# Redesigning a Minibinder Against a Major Head Protein: A Worked Example

The target is a major head protein from Lactobacillales, a protein of the kind that builds the capsid shell of a bacteriophage; the sequence used here may be a single domain of it.

Target sequence: MMTDRSKQMLRVYDKAGAKLAEGAQGTKDVQIPESNLKPDTTYNDGDFQVTYVEGTNESDKANVPGFKTAPATIAVAGVTMSQKTASMTVGATKQVTGNVNPENATDKLVTYVSSDEAVAKVAADGTITAVAPGTADITATTHDGGFSDKTTVTVTA

The binder is an 85-residue minibinder.

Starting design: MKIEKKEFEKGKGEYIFKNKDDEEVRVNYNKDNKEAYIENILDGGPKVRIEFGKDDSDEEDIIEALEETFEILEENGYKLEEIKR

Predicted starting complex, target first:
């Protein structure tokens, strides 16, 4: 269909007939505002409807197809290391865990870094290996938000 | 036709559904942009964008919403006709 819609816009309504949004004139696009959508929610055909508008002329309403919204994301607010200090002898291993807060955060990925790998190394799963006498900090950092906390490791012979 | 989670590992797709009256609905997914939206295509008609998997949504949550949206479309008489990449 080659209809000139340069003077038309789209309008979207909820099921009760309340106008939610309008698209820009000359576009075929309208977005249902995020504030009008609940997370993790099933919407049925016709829960939203759309019209074409040109000046004071408005088409009949057409149903928007049903869909499902994704769950809301829960942001990381912090990380707490399973212990603040560790005393280890050369050759020992110990696992520490960066516990993401809140516990139900959507992105709980944590990375671990040692301040001195000559003293203590850390694996991706938080396992510390004591290498040589000295001190090193093992820092957990959250992927979401970059929050960090650390365990201070003291290695003795 | 049943779409499995491993289909989404391909990273993007336009999923074209049709009903018995030859009406089209297209569902779009792009992993790189974290975009998922639905378009109603009737006679070259309006695109109503419903971004149900963008922003800070987890990729796995987006995929689950897509799978449920596909089930809703099938329940409403739409069948998957084509996947474009």
């Amino acid at each position: 269909m080659m209809t000139d819609r340069s003077k038309q816009m789209l309008r979207v309504y909820d099921k009760a007939g309340a106008k939610l949004a309008e698209g820009a004139q000359g576009t075929k696009d309208v977005q249902i505002p995020e504030s009008n959508l609940k997370p993790d929610t099933t919407y049925n055909d016709g829960d939203f409807q759309v019209t074409y508008v040109e000046g004071t002329n408005e088409s009949d309403k057409a149903n928007v197809p049903g869909f499902k919204t994704a769950p809301a994301t829960i942001a990381v607010a912090g990380v707490t290391m399973s212990q603040k200090t560790a005393s280890m002898t050369v050759g020992a291993t110990k696992q520490v865990t960066g516990n993401v807060n809140p516990e139900n955060a959507t992105d709980k990925l944590v990375t671990y870094v040692s301040s001195d790998e000559a003293v203590a190394k850390v694996a991706a799963d938080g396992t510390i290996t004591a290498v040589a006498p000295g001190t090193a900090d093992i820092t957990a950092t959250t992927h979401d938000g970059g929050f960090s906390d650390k365990t201070t490791v003291t290695v003795t012979a | 036709m049943k779409i499995e989670k491993k289909e989404f590992e391909k990273g993007k797709g336009e999923y074209i559904f049709k009903n018995k009256d030859d009406e089209e609905v297209r569902v779009n997914y792009n992993k790189d942009n974290k975009e998922a939206y639905i378009e109603n295509i009737l006679d070259g008609g309006p695109k109503v964008r419903i971004e149900f998997g963008k922003d800070d949504s987890d990729e796995e949550d987006i995929i689950e919403a897509l799978e449920e949206t596909f089930e809703i479309l099938e329940e409403n008489g739409y069948k998957l006709e084509e996947i474009k990449r």

All structures and binding effects described here are computed, not measured.

In the model, the binder's fourth strand, residues 46 to 52, runs along the target. K47 and R49 pair backbone to backbone with target residues K28, V30 and I32, and F52 does the same with target A70. Between them, V48 and I50 turn greasy side chains toward target V30, I32, V50, V64 and F67. The binder's second helix covers the neighboring stretch: I72 rests on target G66 and F67, T69 hydrogen-bonds to the backbone of target K68, and E68 forms a salt bridge with K68. V25 and N40 sit against target P65. This design is the first template; each mutant is compared with the current template and replaces it only if predicted to be better.

## D61P/T69V/I72G

This mutant changes three helix 2 residues: D61->P, T69->V and I72->G. Versus the template, it is probably the weaker binder, so the template stays. In the template, D61 lies against target P71, T69 touches F67 and bonds to the backbone of K68, and I72 covers T42, G66, F67 and K68. The mutant's pose is too uncertain to read new contacts from. A likely reason for the decline is that proline disrupts helices, but the three mutations cannot be separated.

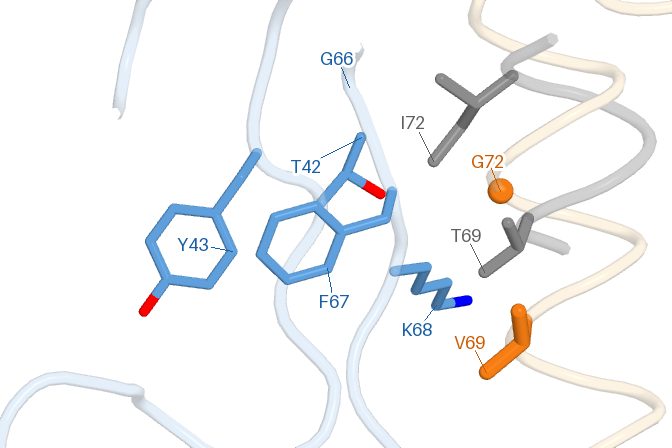
Close-up of I72G and T69V beside target residues T42, G66, F67 and K68, with the old side chains gray, the new ones orange and the target blue. Here and below, any dashes link polar atoms that lie close in one sampled model; the text goes by what most predictions agree on, which may be fewer bonds.

## R49H/F52V/S57R

Two mutations fall in strand 4, R49->H and F52->V, and one in the loop after it, S57->R. Together they are predicted to boost affinity for the target by a large margin, and the mutant becomes the template. H49 keeps the backbone pairing with target V30 and I32 and adds contact with Q31. V52 keeps both its touch on T69 and its backbone bond to A70. S57 only grazed the target, whereas the side chain of R57 hydrogen-bonds to the backbone of A70. Arginine's longer, polar side chain probably makes that reach possible, though the gain belongs to the trio.

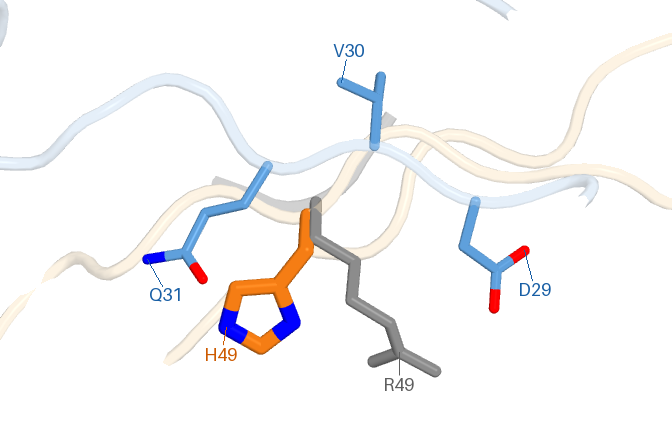
Close-up of R49H beside target residues D29, V30 and Q31.

## I50L/E51V/A65D

Here I50->L and E51->V alter strand 4, while A65->D alters helix 2. The predicted interface is likely much worse than the template's, and the template stays. In the template, I50 sits among target I32, L37 and F67, E51 lies uncomfortably close to the like-charged E34, and A65 nestles against K68 and A70. No reliable pose emerges for the mutant. One suspect is D65, which puts a charge where a small nonpolar side chain met A70, but the model cannot single it out.

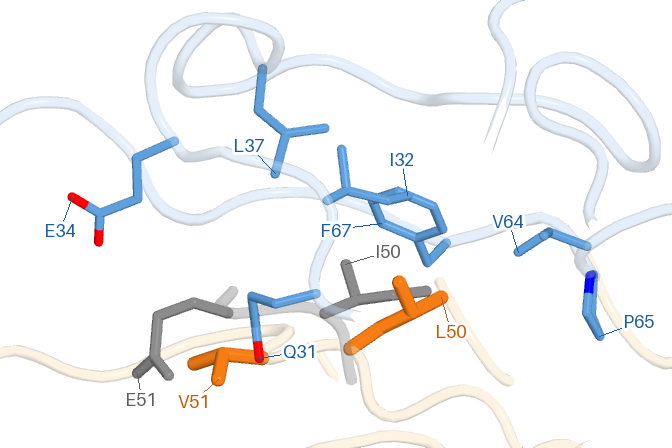
Close-up of I50L and E51V beside target residues I32, E34, L37 and F67.

## R57L/D61Y/L73V

This mutant combines R57->L in the loop with D61->Y and L73->V in helix 2. So, the mutant versus the template: it is predicted to bind much weaker, and the template stays. L57 still touches target A70 but loses the hydrogen bond to its backbone. Y61 still meets P71, and V73, like L73 before it, makes only marginal contact. Farther away, L42 loses target V50, P46 loses K28 and V52 loses T69. Tyrosine's bulk may disturb the fit around position 61, but the contacts do not fully explain so large a drop.

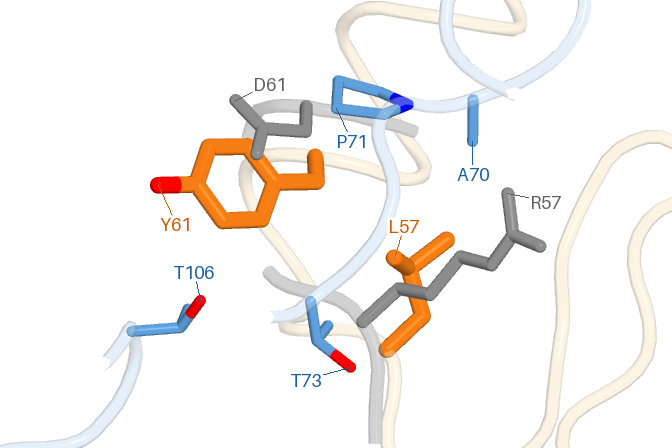
Close-up of R57L and D61Y beside target residues A70, P71, T73 and T106.

## H49R/V52F/R57M

H49->R and V52->F restore the starting residues in strand 4, and R57->M places a new one in the loop. In silico, the mutant's affinity declines sharply relative to the template, which stays. The template's H49 pairs with target V30 and I32 and touches Q31, V52 bonds through its backbone to A70, and R57 bonds to the backbone of A70. The mutant has no dependable pose to set against these. The result suggests that the template's residues work well as a set; it does not show which one matters most.

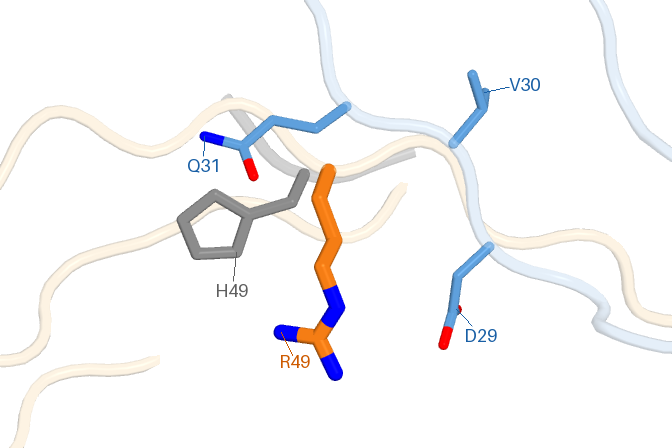
Close-up of H49R beside target residues D29, V30 and Q31.

## I38V/E51R/L73I

The mutations are I38->V in strand 3, E51->R in strand 4 and L73->I in helix 2. Versus the template, the mutant is probably the weaker binder, and the template stays. R51 turns a like-charge clash with target E34 into a salt bridge, and R57 gains one with D144. Against that, V38 only brushes F67, where I38 sat firmly, I73 loses its slight contact, A65 leaves K68 and N76 leaves D45. The smaller valine probably fills less space beside F67, though the other losses may count as much.

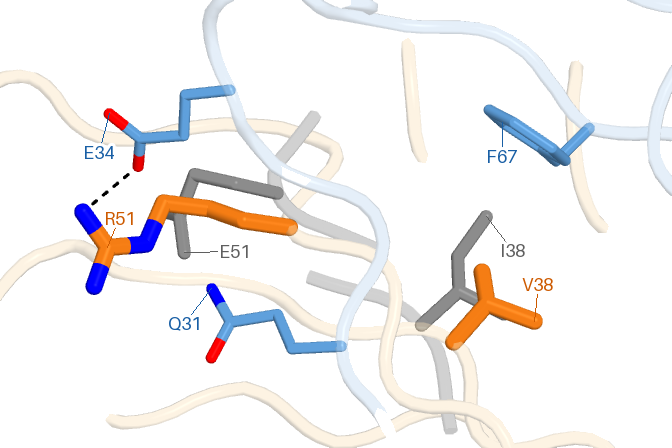
Close-up of E51R and I38V beside target residues Q31, E34 and F67.

## D43R/V48I/R57E

D43->R lies in strand 3, V48->I in strand 4 and R57->E in the loop. As a set they are predicted to compromise affinity for the target, so the template stays. D43 had a salt bridge with target R5 and a backbone hydrogen bond to Y52; R43 has no lasting contact. I48 keeps V48's neighbors, V30, I32 and V50. E57 loses the bond to the backbone of A70. A plausible reason is that R43 sets a positive charge opposite the positive R5, though R57->E may contribute.

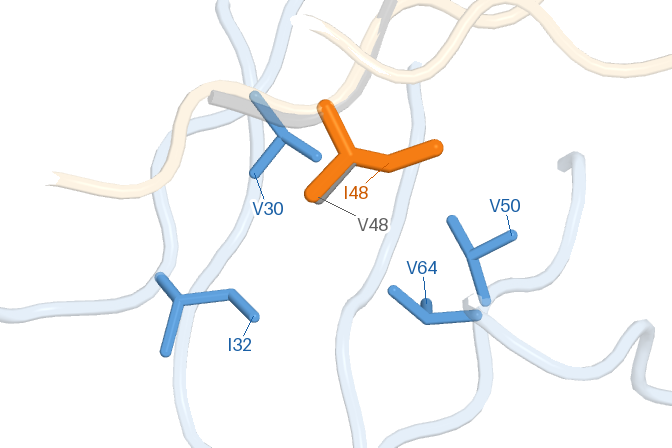
Close-up of V48I beside target residues V30, I32, V50 and V64.

## Y78T

A single mutation, Y78->T, changes the loop after helix 2. The predicted interface is likely far worse than the template's, and the template stays. Y78 lies against target P65, while T78 touches nothing consistently. The whole pose shifts, and E51 loses its contact with E34. With only one mutation, the predicted loss can be assigned to this position: threonine is probably too small to replace the broad aromatic ring beside the proline.

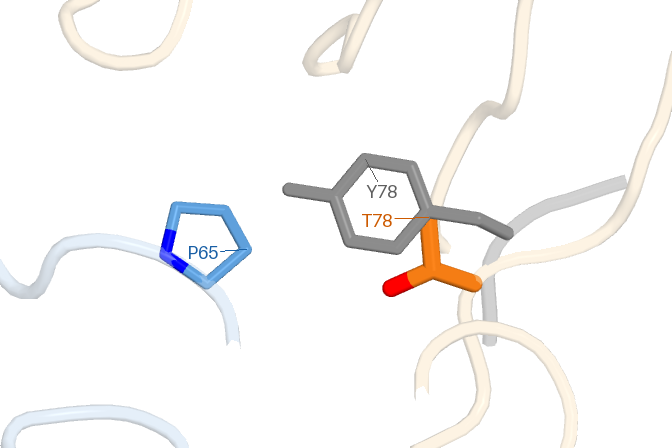
Close-up of Y78T beside target residue P65.

## D58N

D58->N swaps an acid for its neutral relative in the loop between strand 4 and helix 2. So, the mutant versus the template: it is predicted to bind tighter, and it becomes the template. The direct contact hardly changes, since both residues only graze target T106. Elsewhere, K47 gains a salt bridge with D29, and P46 trades K28 and Y52 for T27. One inference is that a neutral side chain sits more easily here, because acidic D107 is next to T106 in the target's sequence.

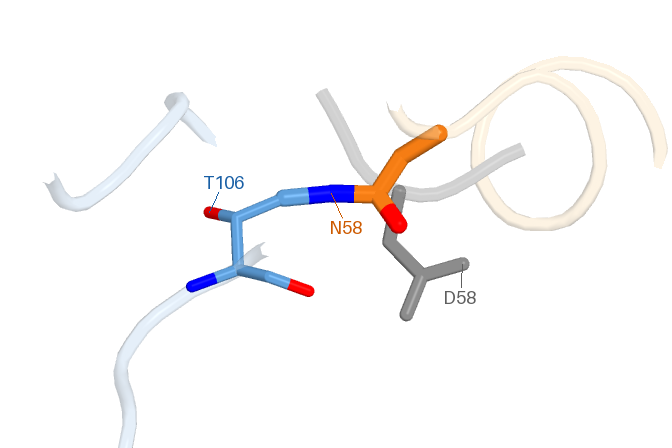
Close-up of D58N beside target residue T106.

## P46M/E51V/D55S

P46->M and E51->V lie in strand 4, and D55->S lies in the loop beyond it. In silico, the mutant's affinity improves over the template's, and it becomes the new template. M46 reaches target L10, V50 and Y52. V51 still touches E34, while S55 gives up a hydrogen bond to T73. Nearby, G44 and K47 regain backbone bonds to K28 and L42 moves onto P65, but D43 loses its salt bridge with R5. Removing the like charge beside E34 probably helps, although the mutations were not tested apart.

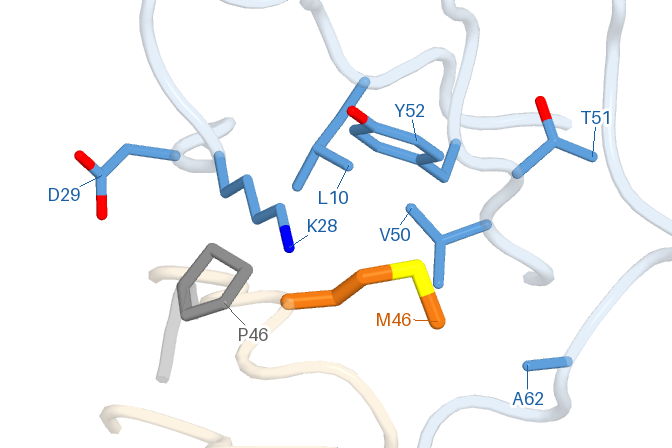
Close-up of P46M beside target residues L10, K28, V50 and Y52.

## N76K

N76->K sits near the end of helix 2. Versus the template, the mutant is probably an equally good binder, so the template stays. N76 touches target D45 and hydrogen-bonds to it; K76 keeps the touch without the hydrogen bond. Lysine's positive charge near the acidic D45 may make up for the loss.

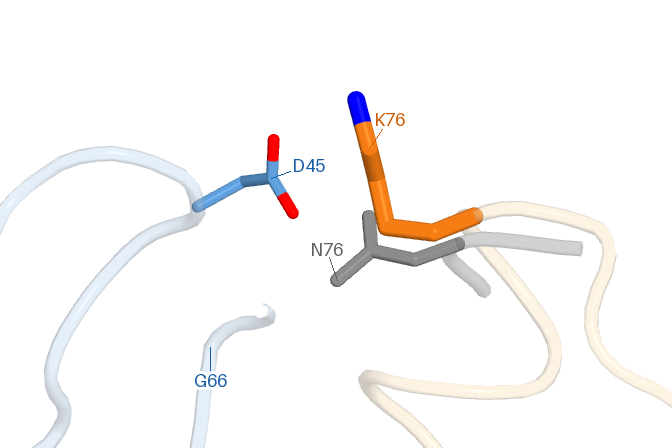
Close-up of N76K beside target residues D45 and G66.

## G53A

G53->A adds one methyl group at the end of strand 4. The mutation is predicted to spare affinity for the target, and the template stays. Both residues make only light contact with target A70, so so small an addition probably has little to gain or disturb.

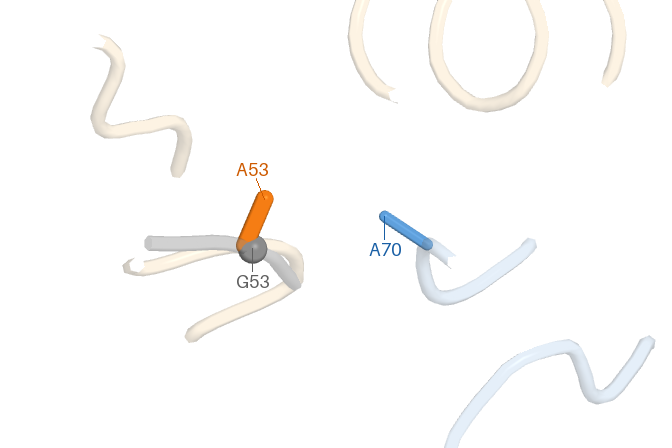
Close-up of G53A beside target residue A70.

## K47R/R57L/E68M

This mutant joins K47->R in strand 4, R57->L in the loop and E68->M in helix 2. Its predicted interface is likely equal to the template's, which stays. R47 keeps the backbone pairing with target K28 and V30 and the contact with D29. L57 still touches D144, and M68 still touches K68, but both lose salt bridges. Such bridges often add little at a water-exposed surface, which may be why their loss costs nothing here.

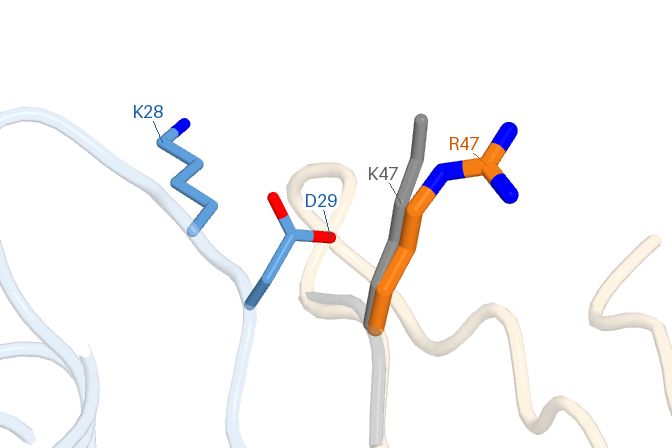
Close-up of K47R beside target residues K28 and D29.

## V48Y

V48->Y places a large aromatic residue in the middle of strand 4. So, the mutant versus the template: it is predicted to bind weaker, and the template stays. Y48 still meets target V30, V50 and V64 but loses I32. Around it, V25, N40 and L42 all leave P65, while L42 picks up L10 and Y52. Tyrosine is probably too bulky for the space that valine fills.

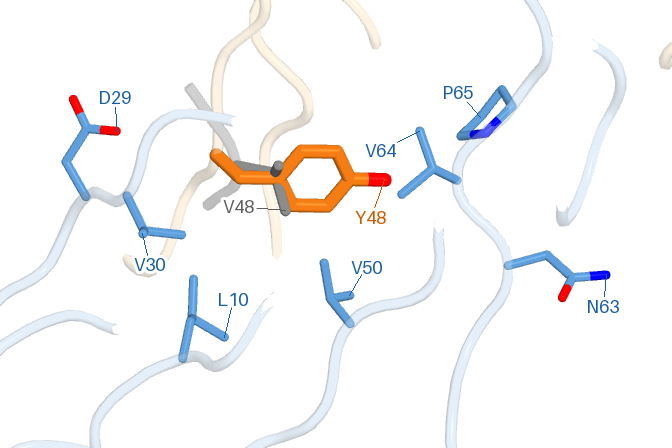
Close-up of V48Y beside target residues V30, V50, V64 and P65.

## E14Q

E14->Q removes a charge from strand 1. In silico, the mutant's affinity is on par with the template's, and the template stays. Neither residue has a stable contact with the target, which probably explains the neutral result.

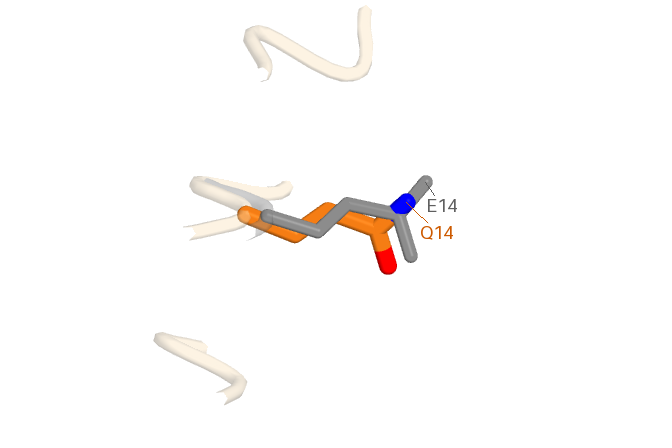
Close-up of E14Q, with no target residue near enough to be drawn.

## R57E/D61Q/I72M

R57->E is in the loop, and D61->Q and I72->M are in helix 2. Versus the template, the mutant is probably an equally good binder, so the template stays. E57 exchanges a salt bridge with target D144 for a place near two like charges, D107 and D144. Q61 still lies against P71, M72 holds G66 and F67 and adds T42, and N58 gains a side-chain bond to the backbone of P71. Methionine's greasy contacts may offset the less favorable charge at 57.

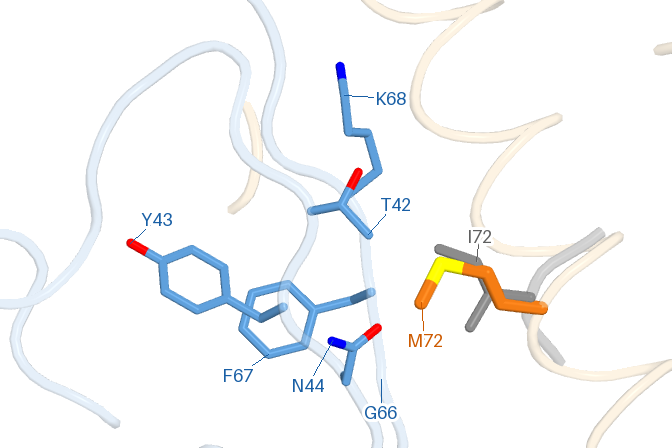
Close-up of I72M beside target residues T42, G66, F67 and K68.

## The finished design

The best design overall is the P46M/E51V/D55S mutant, which also carries R49H, F52V, S57R and D58N. It is predicted to bind far better than the starting design.

Final design: MKIEKKEFEKGKGEYIFKNKDDEEVRVNYNKDNKEAYIENILDGGMKVHIVVGKSDRNEEDIIEALEETFEILEENGYKLEEIKR

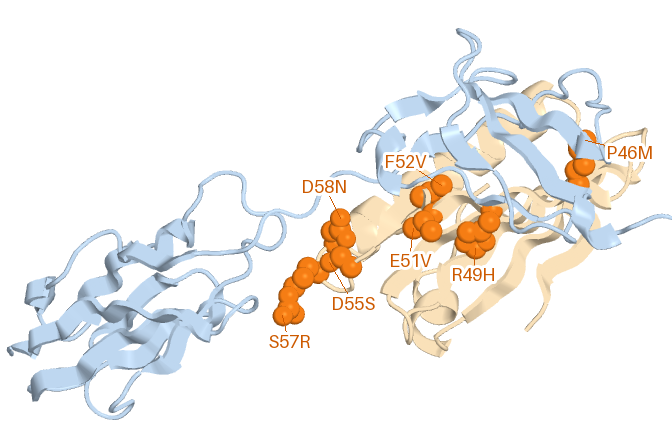
The whole final complex, with the target pale blue, the binder pale orange and the side chains that differ from the start shown as orange spheres.

## What this target wants from a binder

The predictions favor a strand that pairs with target K28, V30 and I32 through K47 and H49, and with A70 through V52. Between those anchors, position 48 calls for a medium-sized greasy side chain: valine serves, tyrosine is predicted to cost affinity, and isoleucine keeps the contacts but was tested only in a weaker combination. I50, facing I32 and F67, is best left alone, since its one replacement came in a mutant that fared far worse.

Y78 is the clearest single requirement, an aromatic ring against P65. Position 72 wants a greasy side chain over G66 and F67; methionine appears tolerable, while glycine appeared only in a losing trio. Beside E34, an acid looks like a poor choice, and valine at 51 belongs to the best design, though it also appeared in a failed set. At 58, neutral asparagine is predicted to beat aspartate.

Charge pairs at the rim look more negotiable. In the later template, the salt bridges of R57 and E68 could be lost together without a predicted penalty, although changes at R57 accompanied losses in the earlier one. The predictions advise most caution about proline within helix 2, a charge at A65, a bulky ring at 48 or 61, and a positive charge at 43 near R5. Of these, only the ring at 48 was tested alone; the rest are suspicions drawn from combined mutations.